Engineer: The target is an HTH cro/C1-type domain-containing protein from Eubacteriales, possibly just one domain of it. Its sequence is: MQKKEIIEITDYPIYYVDIMPVMEAKGISKNSLCRMTGIAYNALQRYCKSEIKRVDLDVISRICKALECDISEIIIKDED

The binder is a nanobody, numbered sequentially along its chain, and starts as: QVQLVESGGGLVQAGGSLRLSCAASGSFPRFNYMGWYRQAPGKQRDFLAVIRRSGGTIYADSVKGRFTISRDNAKNTAYLQMNSLKVEDTAVYYCAAYVEPDNPQYYWGQGTQVTVSS

Computed backbone of the complex, before any changes:
């Protein structure tokens, strides 16, 4: 039986949520997105601030459906 | 605060090209995106394109394939290459910047006139 070496990962990518450009491109306001998704305004506002570190996958799914976009268009890898 | 200065507008014949520039100055935060909008007389301001700091781009359907947005992060400058211009592209073109995370605000330039003659 081969023993697997454990390697600590110390240089990992940063991902963030950024839905505003897609909303702008589709002409969908925050209020409209709230109505389409059933997400409370304050909850949606946190997703718009790009400082959120934890996401509810159901919320992400509803946003992607409403904006007719893929998850990769709103969860962005920080290349810098 | 962020200040935006557009340049590159002017008169061009249909089928021609123009390149718009938008230089951002001041205390520009790390996370932001820059975009282009236009407004023709008597119409609402239309979204054209946006580019994220990461390089990701989003275009309005009306300009896909004809317009290309790019940015130079070192110069805090965004560009809009406009090809195959049509008379209906005549408008005032505005640069915008959206800065996060603390206080979501759009900053707008004064606009630059683009006139496409047939």
């Amino acid at each position: 039986m081969q023993k697997k070496e454990i390697i600590e990962i110390t240089d990992y990518p940063i991902y963030y949520v950024d839905i505003m450009p897609v909303m702008e491109a589709k002409g969908i306001s925050k209020n409209s997105l709230c109505r389409m998704t059933g997400i409370a305004y304050n909850a949606l506002q946190r997703y718009c601030k790009s400082e959120i570190k934890r996401v509810d996958l159901d919320v992400i799914s509803r946003i992607c459906k409403a904006l007719e976009c893929d998850i990769s268009e709103i969860i962005i890898k920080d290349e810098d | 605060q962020v200040q935006l200065v557009e340049s590159g507008g002017g008169l061009v014949q249909a089928g021609g090209s123009l390149r718009l520039s938008c230089a951002a100055s001041g205390s520009f935060p790390r996370f932001n995106y820059m975009g282009w909008y236009r407004q023709a007389p008597g119409k609402q301001r239309d979204f054209l394109a946006v580019i994220r700091r990461s390089g990701g781009t989003i275009y309005a359907d009306s300009v896909k394939g004809r317009f290309t947005i790019s940015r130079d992060n070192a110069k805090n400058t965004a560009y809009l290459q406009m090809n195959s211009l049509k008379v209906e592209d005549t408008a005032v073109y505005y640069c915008a910047a959206y800065v996060e995370p603390d206080n979501p605000q759009y900053y707008w330039g004064q606009g630059t006139q683009v006139t496409v003659s047939s």

Which site are we discussing?

Analyst: On the target, it spans strand residues Y16 to D18, I76 and K77, helical P21, V22, E24, A25, K49 and E73, and loop residues I14, S50, K53 and D78 to D80. Every structure and binding effect here is computed, not measured.

Engineer: Does the binder change R53K, in CDR2, help or harm predicted binding?

Analyst: It harms it. Neither the starting design nor this mutant is placed reliably on the target, so contacts cannot say why. The start remains the parent sequence.

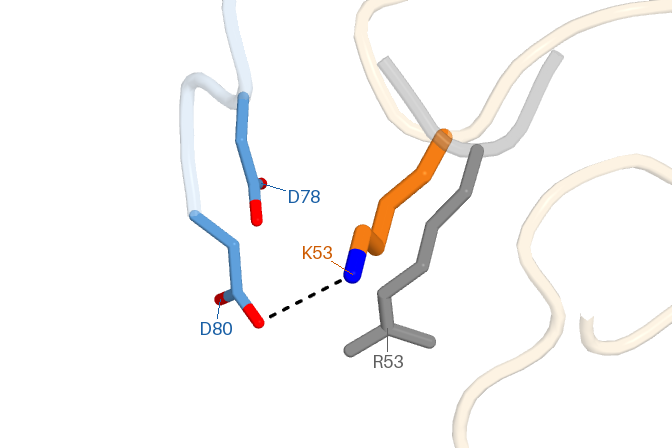
R53K beside target D78 and D80, with the old side chain gray, the new one orange and target residues blue. Each close-up shows one of several predicted models, with close polar atoms joined by dashes; the text goes by what most predictions agree on, which may be fewer bonds.

Engineer: Does Y33R, in CDR1, compromise recognition?

Analyst: No, predicted recognition improves. The binder now has a defined pose, with R33 forming a salt bridge to target D18 and resting against P21. That charge pairing, which tyrosine cannot offer, probably anchors it. Y33R joins the parent sequence.

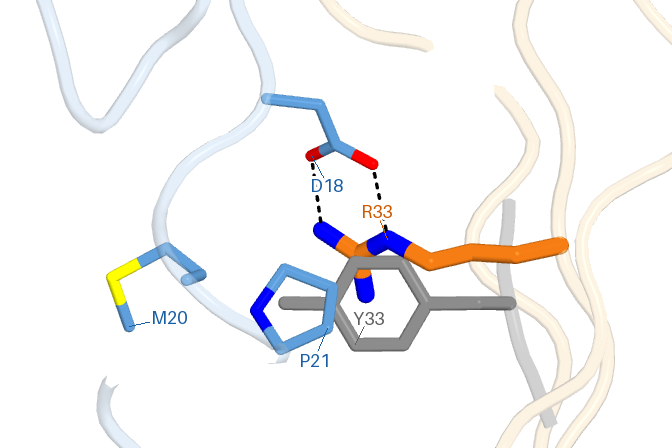
Y33R with target D18, M20 and P21.

Engineer: How would you classify the modelled effect of R30M, also in CDR1, on affinity?

Analyst: Detrimental. R30 only grazes target D78 and D80, and methionine makes no lasting contact, though binder N32 gains a hydrogen bond to target Y16. Positive charge near those acids may count even loosely held. R30 stays.

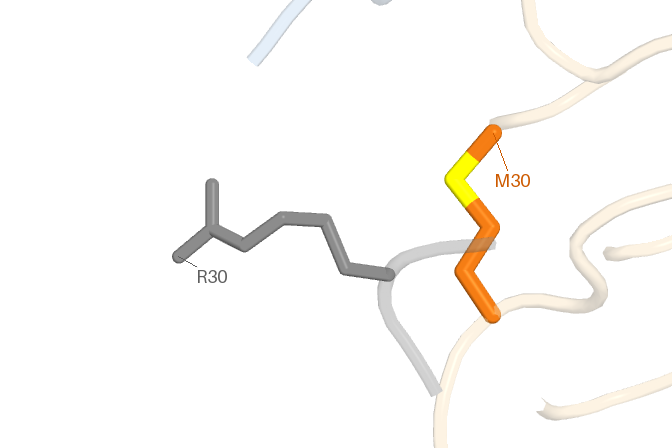
R30M, with the old binder overlaid on the new pose and no target residue near enough to draw.

Engineer: How does R52I, in CDR2, compare with the parent sequence?

Analyst: It falls far short in predicted affinity. R52 forms a salt bridge with target D18, hydrogen-bonds to the D18 and E73 backbones, and lies against I76. Isoleucine's side chain cannot hydrogen-bond, which may be why the pose becomes uncertain. We keep arginine.

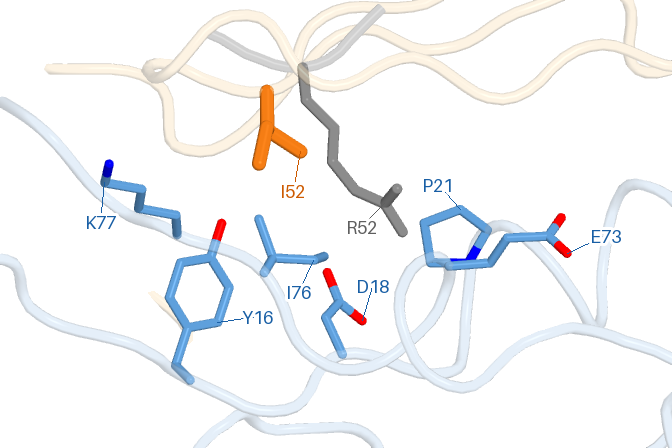
R52I with target Y16, D18, P21, E73, I76 and K77.

Engineer: Does R52E help or harm?

Analyst: It harms predicted binding greatly, again leaving no dependable pose. Glutamate cannot donate arginine's hydrogen bonds and probably repels target D18. It is dropped.

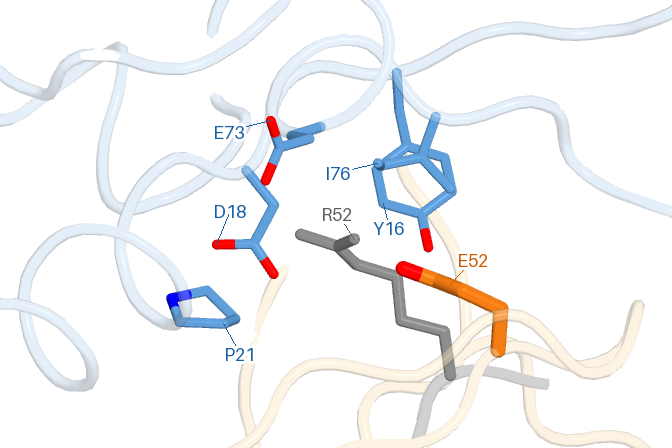
R52E with target Y16, D18, P21, E73 and I76.

Engineer: Does Y106D, in CDR3, compromise recognition?

Analyst: No, predicted recognition is about the same. Tyrosine's hydrogen bond to target E24 disappears with nothing in its place, and binder R53 loses hold of target D80. Those contacts seem dispensable in this mutant, but without a gain Y106 stays.

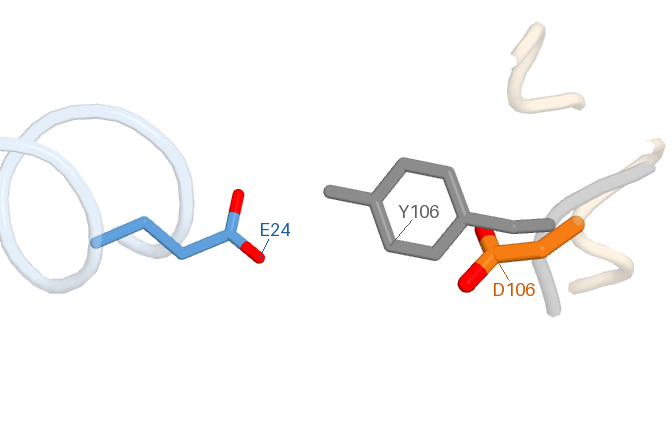
Y106D with target E24.

Engineer: Is Y98R, in CDR3, enhancing, neutral or detrimental?

Analyst: Enhancing, by prediction. Tyrosine merely brushes target C48 and K49, whereas arginine lies against Y16, forms a salt bridge with D18 and hydrogen-bonds to S50. Binder N32 and P101 also settle on target Y16, and P101 on I14, although R52 loses its bond to the D18 backbone. Arginine's reach and charge apparently engage the strand better. Y98R is carried forward.

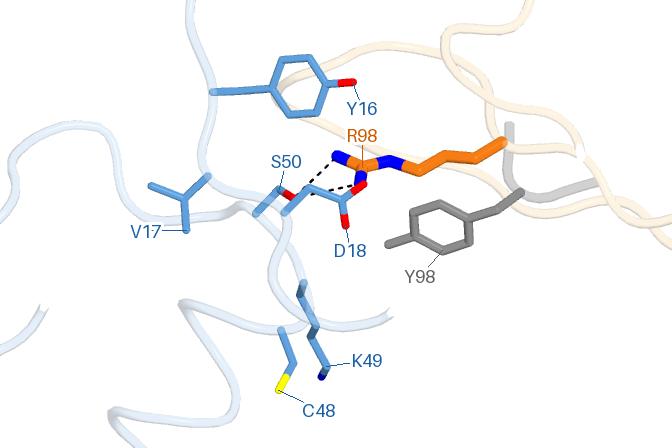
Y98R with target Y16, V17, D18, C48, K49 and S50.

Engineer: How does S54N, in CDR2, measure up against that parent sequence?

Analyst: It outperforms it in modelled affinity. The backbone-to-backbone hydrogen bond with target E79 survives, and asparagine adds packing on E79 and a hydrogen bond to the K77 backbone. Binder R52 also regains the D18 backbone. The longer amide plausibly reaches where serine cannot, and it is kept.

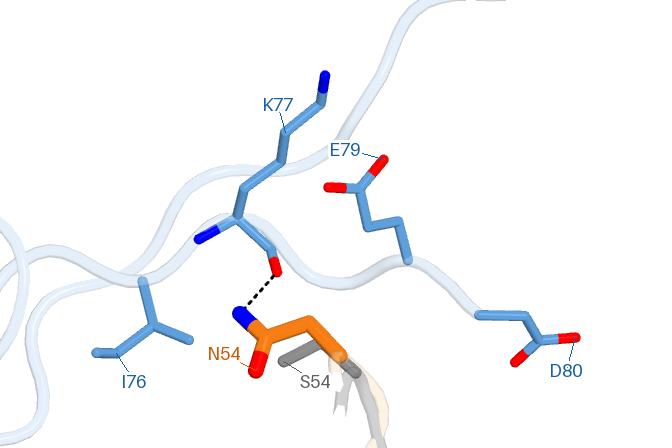
S54N with target I76, K77, E79 and D80.

Engineer: On this background, does R53K help or harm?

Analyst: It harms predicted binding. Arginine forms salt bridges with target D78 and D80. Lysine lies along D78 to D80 but pairs only with D78, and new contacts from binder R30, N32 and P101 do not compensate. Arginine's broad charged tip probably spans the acids better, so it stays.

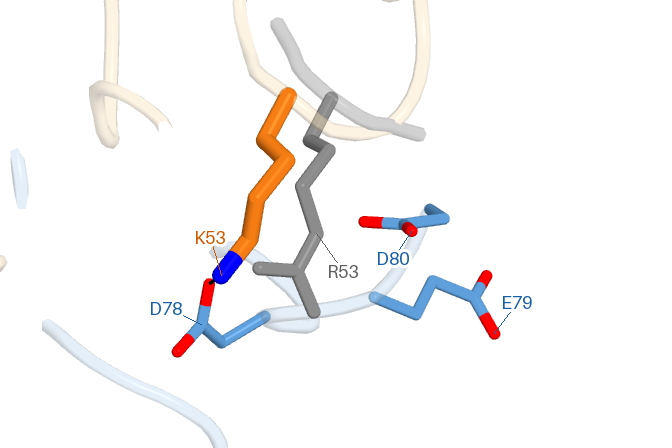
R53K with target D78, E79 and D80.

Engineer: Is recognition compromised by E100V, in CDR3?

Analyst: Yes, the prediction is worse. Neither residue touches the target consistently, and binder N32, R33 and R98 actually gain contacts, so the interface leaves this unexplained. E100 is retained.

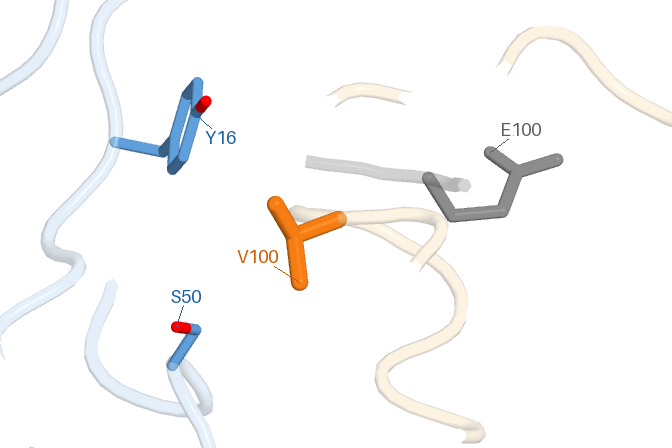
E100V with target Y16 and S50.

Engineer: How do you classify R33F?

Analyst: Strongly detrimental to computed affinity. Phenylalanine loses the salt bridge to target D18 and only skims D18 and P21. Binder I58 gains target V22, but N32, R98 and D102 lose contacts with target Y16, S50 and K53, respectively. As with the original tyrosine, an uncharged ring seems a poor anchor here. R33 remains.

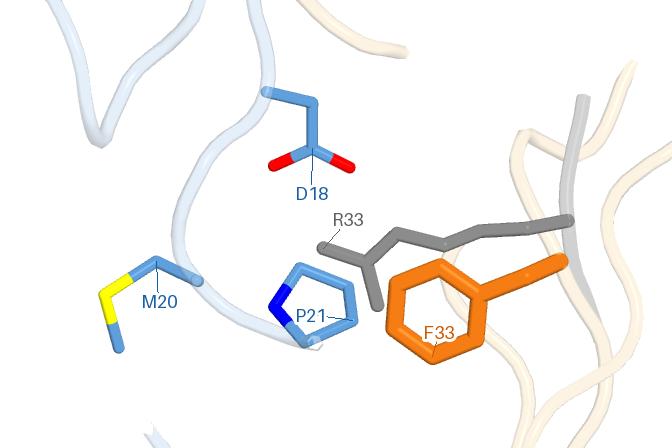
R33F with target D18, M20 and P21.

Engineer: And how does R33K compare with the parent sequence?

Analyst: It falls short in predicted affinity, though less than phenylalanine. Lysine keeps the salt bridge to target D18 but loses the packing on P21. Binder R52 also trades its bonds to the target D18 and E73 backbones for one to Y16. Charge seems to do only part of the job, so arginine stays.

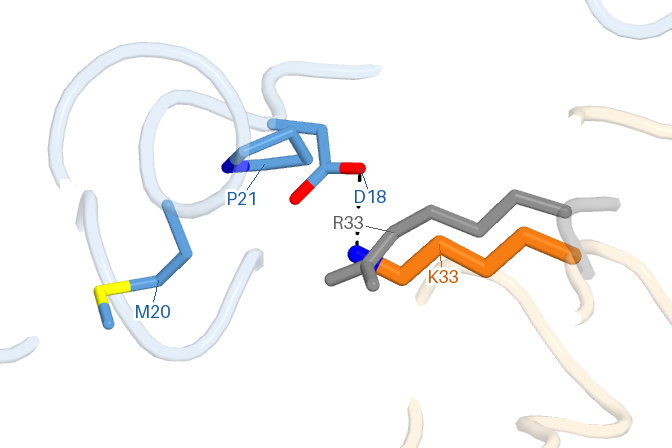
R33K with target D18, M20 and P21.

Engineer: Does R52K help or harm binding?

Analyst: It does great harm in the prediction, and no trustworthy pose remains. Lysine keeps the charge but lacks the flat group with which arginine sits against target D18 and I76 while reaching the backbone. Charge alone appears insufficient, and the change is dropped.

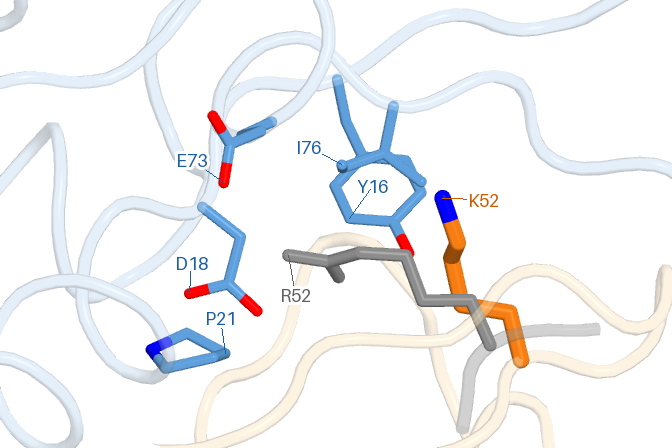
R52K with target Y16, D18, P21, E73 and I76.

Engineer: Does R53Y compromise recognition?

Analyst: Yes, predicted recognition suffers. Tyrosine rests on target E79 and D80 but cannot make arginine's salt bridges, and binder N54 loses its backbone bond to E79. Binder R30 picks up target D78, apparently not enough to make up for it. We keep R53.

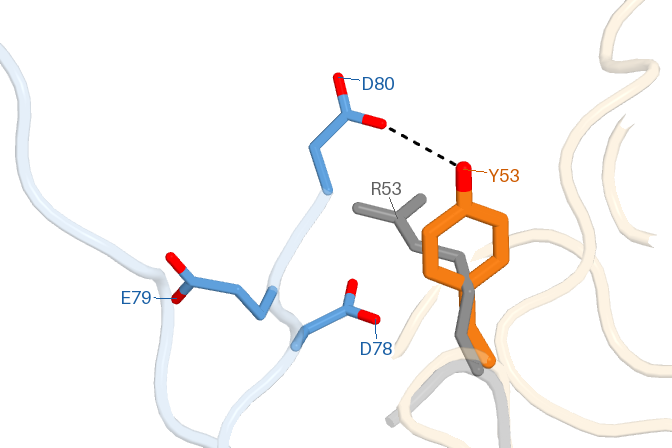
R53Y with target D78, E79 and D80.

Engineer: Is R52Y enhancing, neutral or detrimental?

Analyst: Enhancing, as modelled. Tyrosine gives up the salt bridge and backbone bonds, yet hydrogen-bonds to target D18 and still packs against D18 and I76. Binder F47 and I58 gain contacts with target P21 and V22, respectively. I infer that this position suits a large, flat side chain that donates a hydrogen bond, which fits arginine and tyrosine but not isoleucine, glutamate or lysine. R52Y enters the parent sequence.

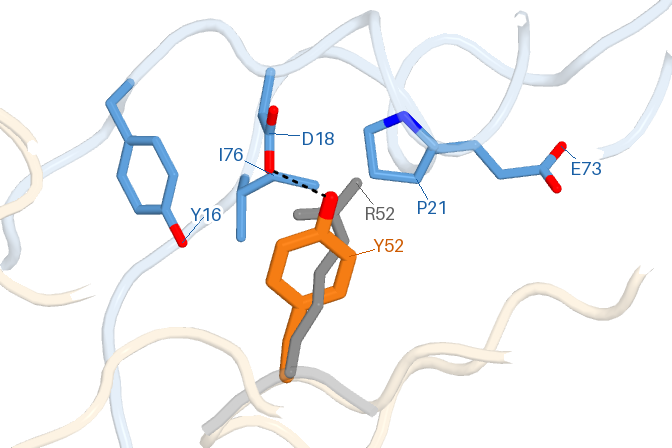
R52Y with target Y16, D18, P21, E73 and I76.

Engineer: Where does N32T, in CDR1, stand against the parent sequence?

Analyst: It matches it closely in predicted affinity. Asparagine packs against target Y16, while threonine only brushes Y16 and D78, suggesting that this packing contributes little. N32 stays.

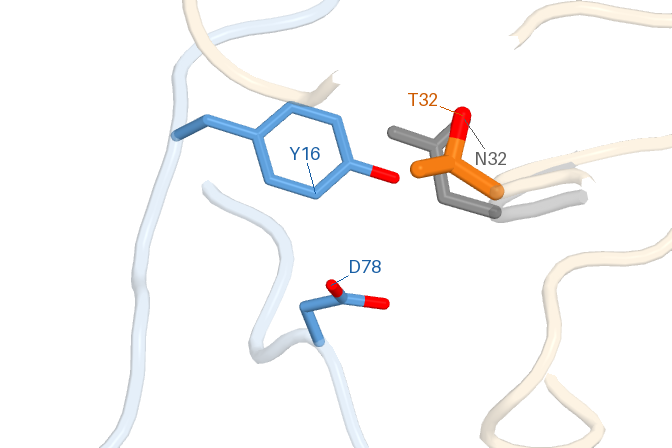
N32T with target Y16 and D78.

Engineer: Which design is best overall?

Analyst: The one carrying Y33R, R52Y, S54N and Y98R. It is predicted to bind far better than the start, with a confidently modelled interface. Its sequence is: QVQLVESGGGLVQAGGSLRLSCAASGSFPRFNRMGWYRQAPGKQRDFLAVIYRNGGTIYADSVKGRFTISRDNAKNTAYLQMNSLKVEDTAVYYCAARVEPDNPQYYWGQGTQVTVSS

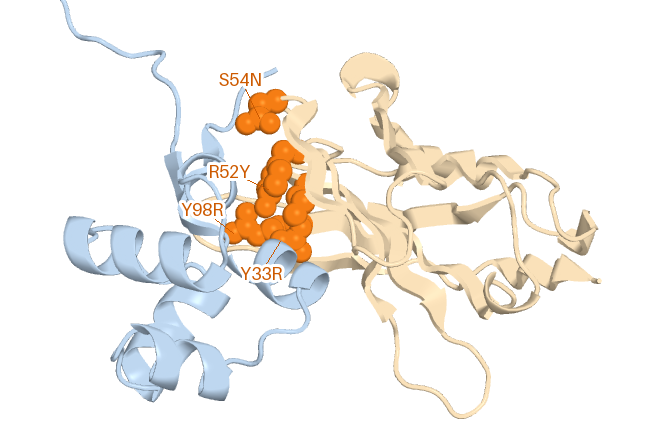
The final complex, with the target pale blue, the binder pale orange and side chains that differ from the start as orange spheres.

Engineer: So what does this target want from a binder?

Analyst: The predictions favor building around target D18, with arginine at binder position 33 to pair with it and cover P21, and tyrosine at 52 to hydrogen-bond to it and cover I76. The target's acidic tail suits arginine at 53, with asparagine at 54 holding its backbone. Arginine at 98 engages target Y16 and S50, though its salt bridge to D18 is absent from the final model.

Around these, binder F47, V50 and I58 provide nonpolar cover for target P21, binder Y37 hydrogen-bonds to E24, and P101 rests on I14 and Y16, though none of them is varied here. Positions 32 and 106 tolerate the changes tried.

The predictions argue against lysine as a stand-in for arginine at 33, 52 or 53, aromatic rings at 33 or 53, and isoleucine or glutamate at 52. They also favor leaving R30 and E100 alone, however little those touch the target.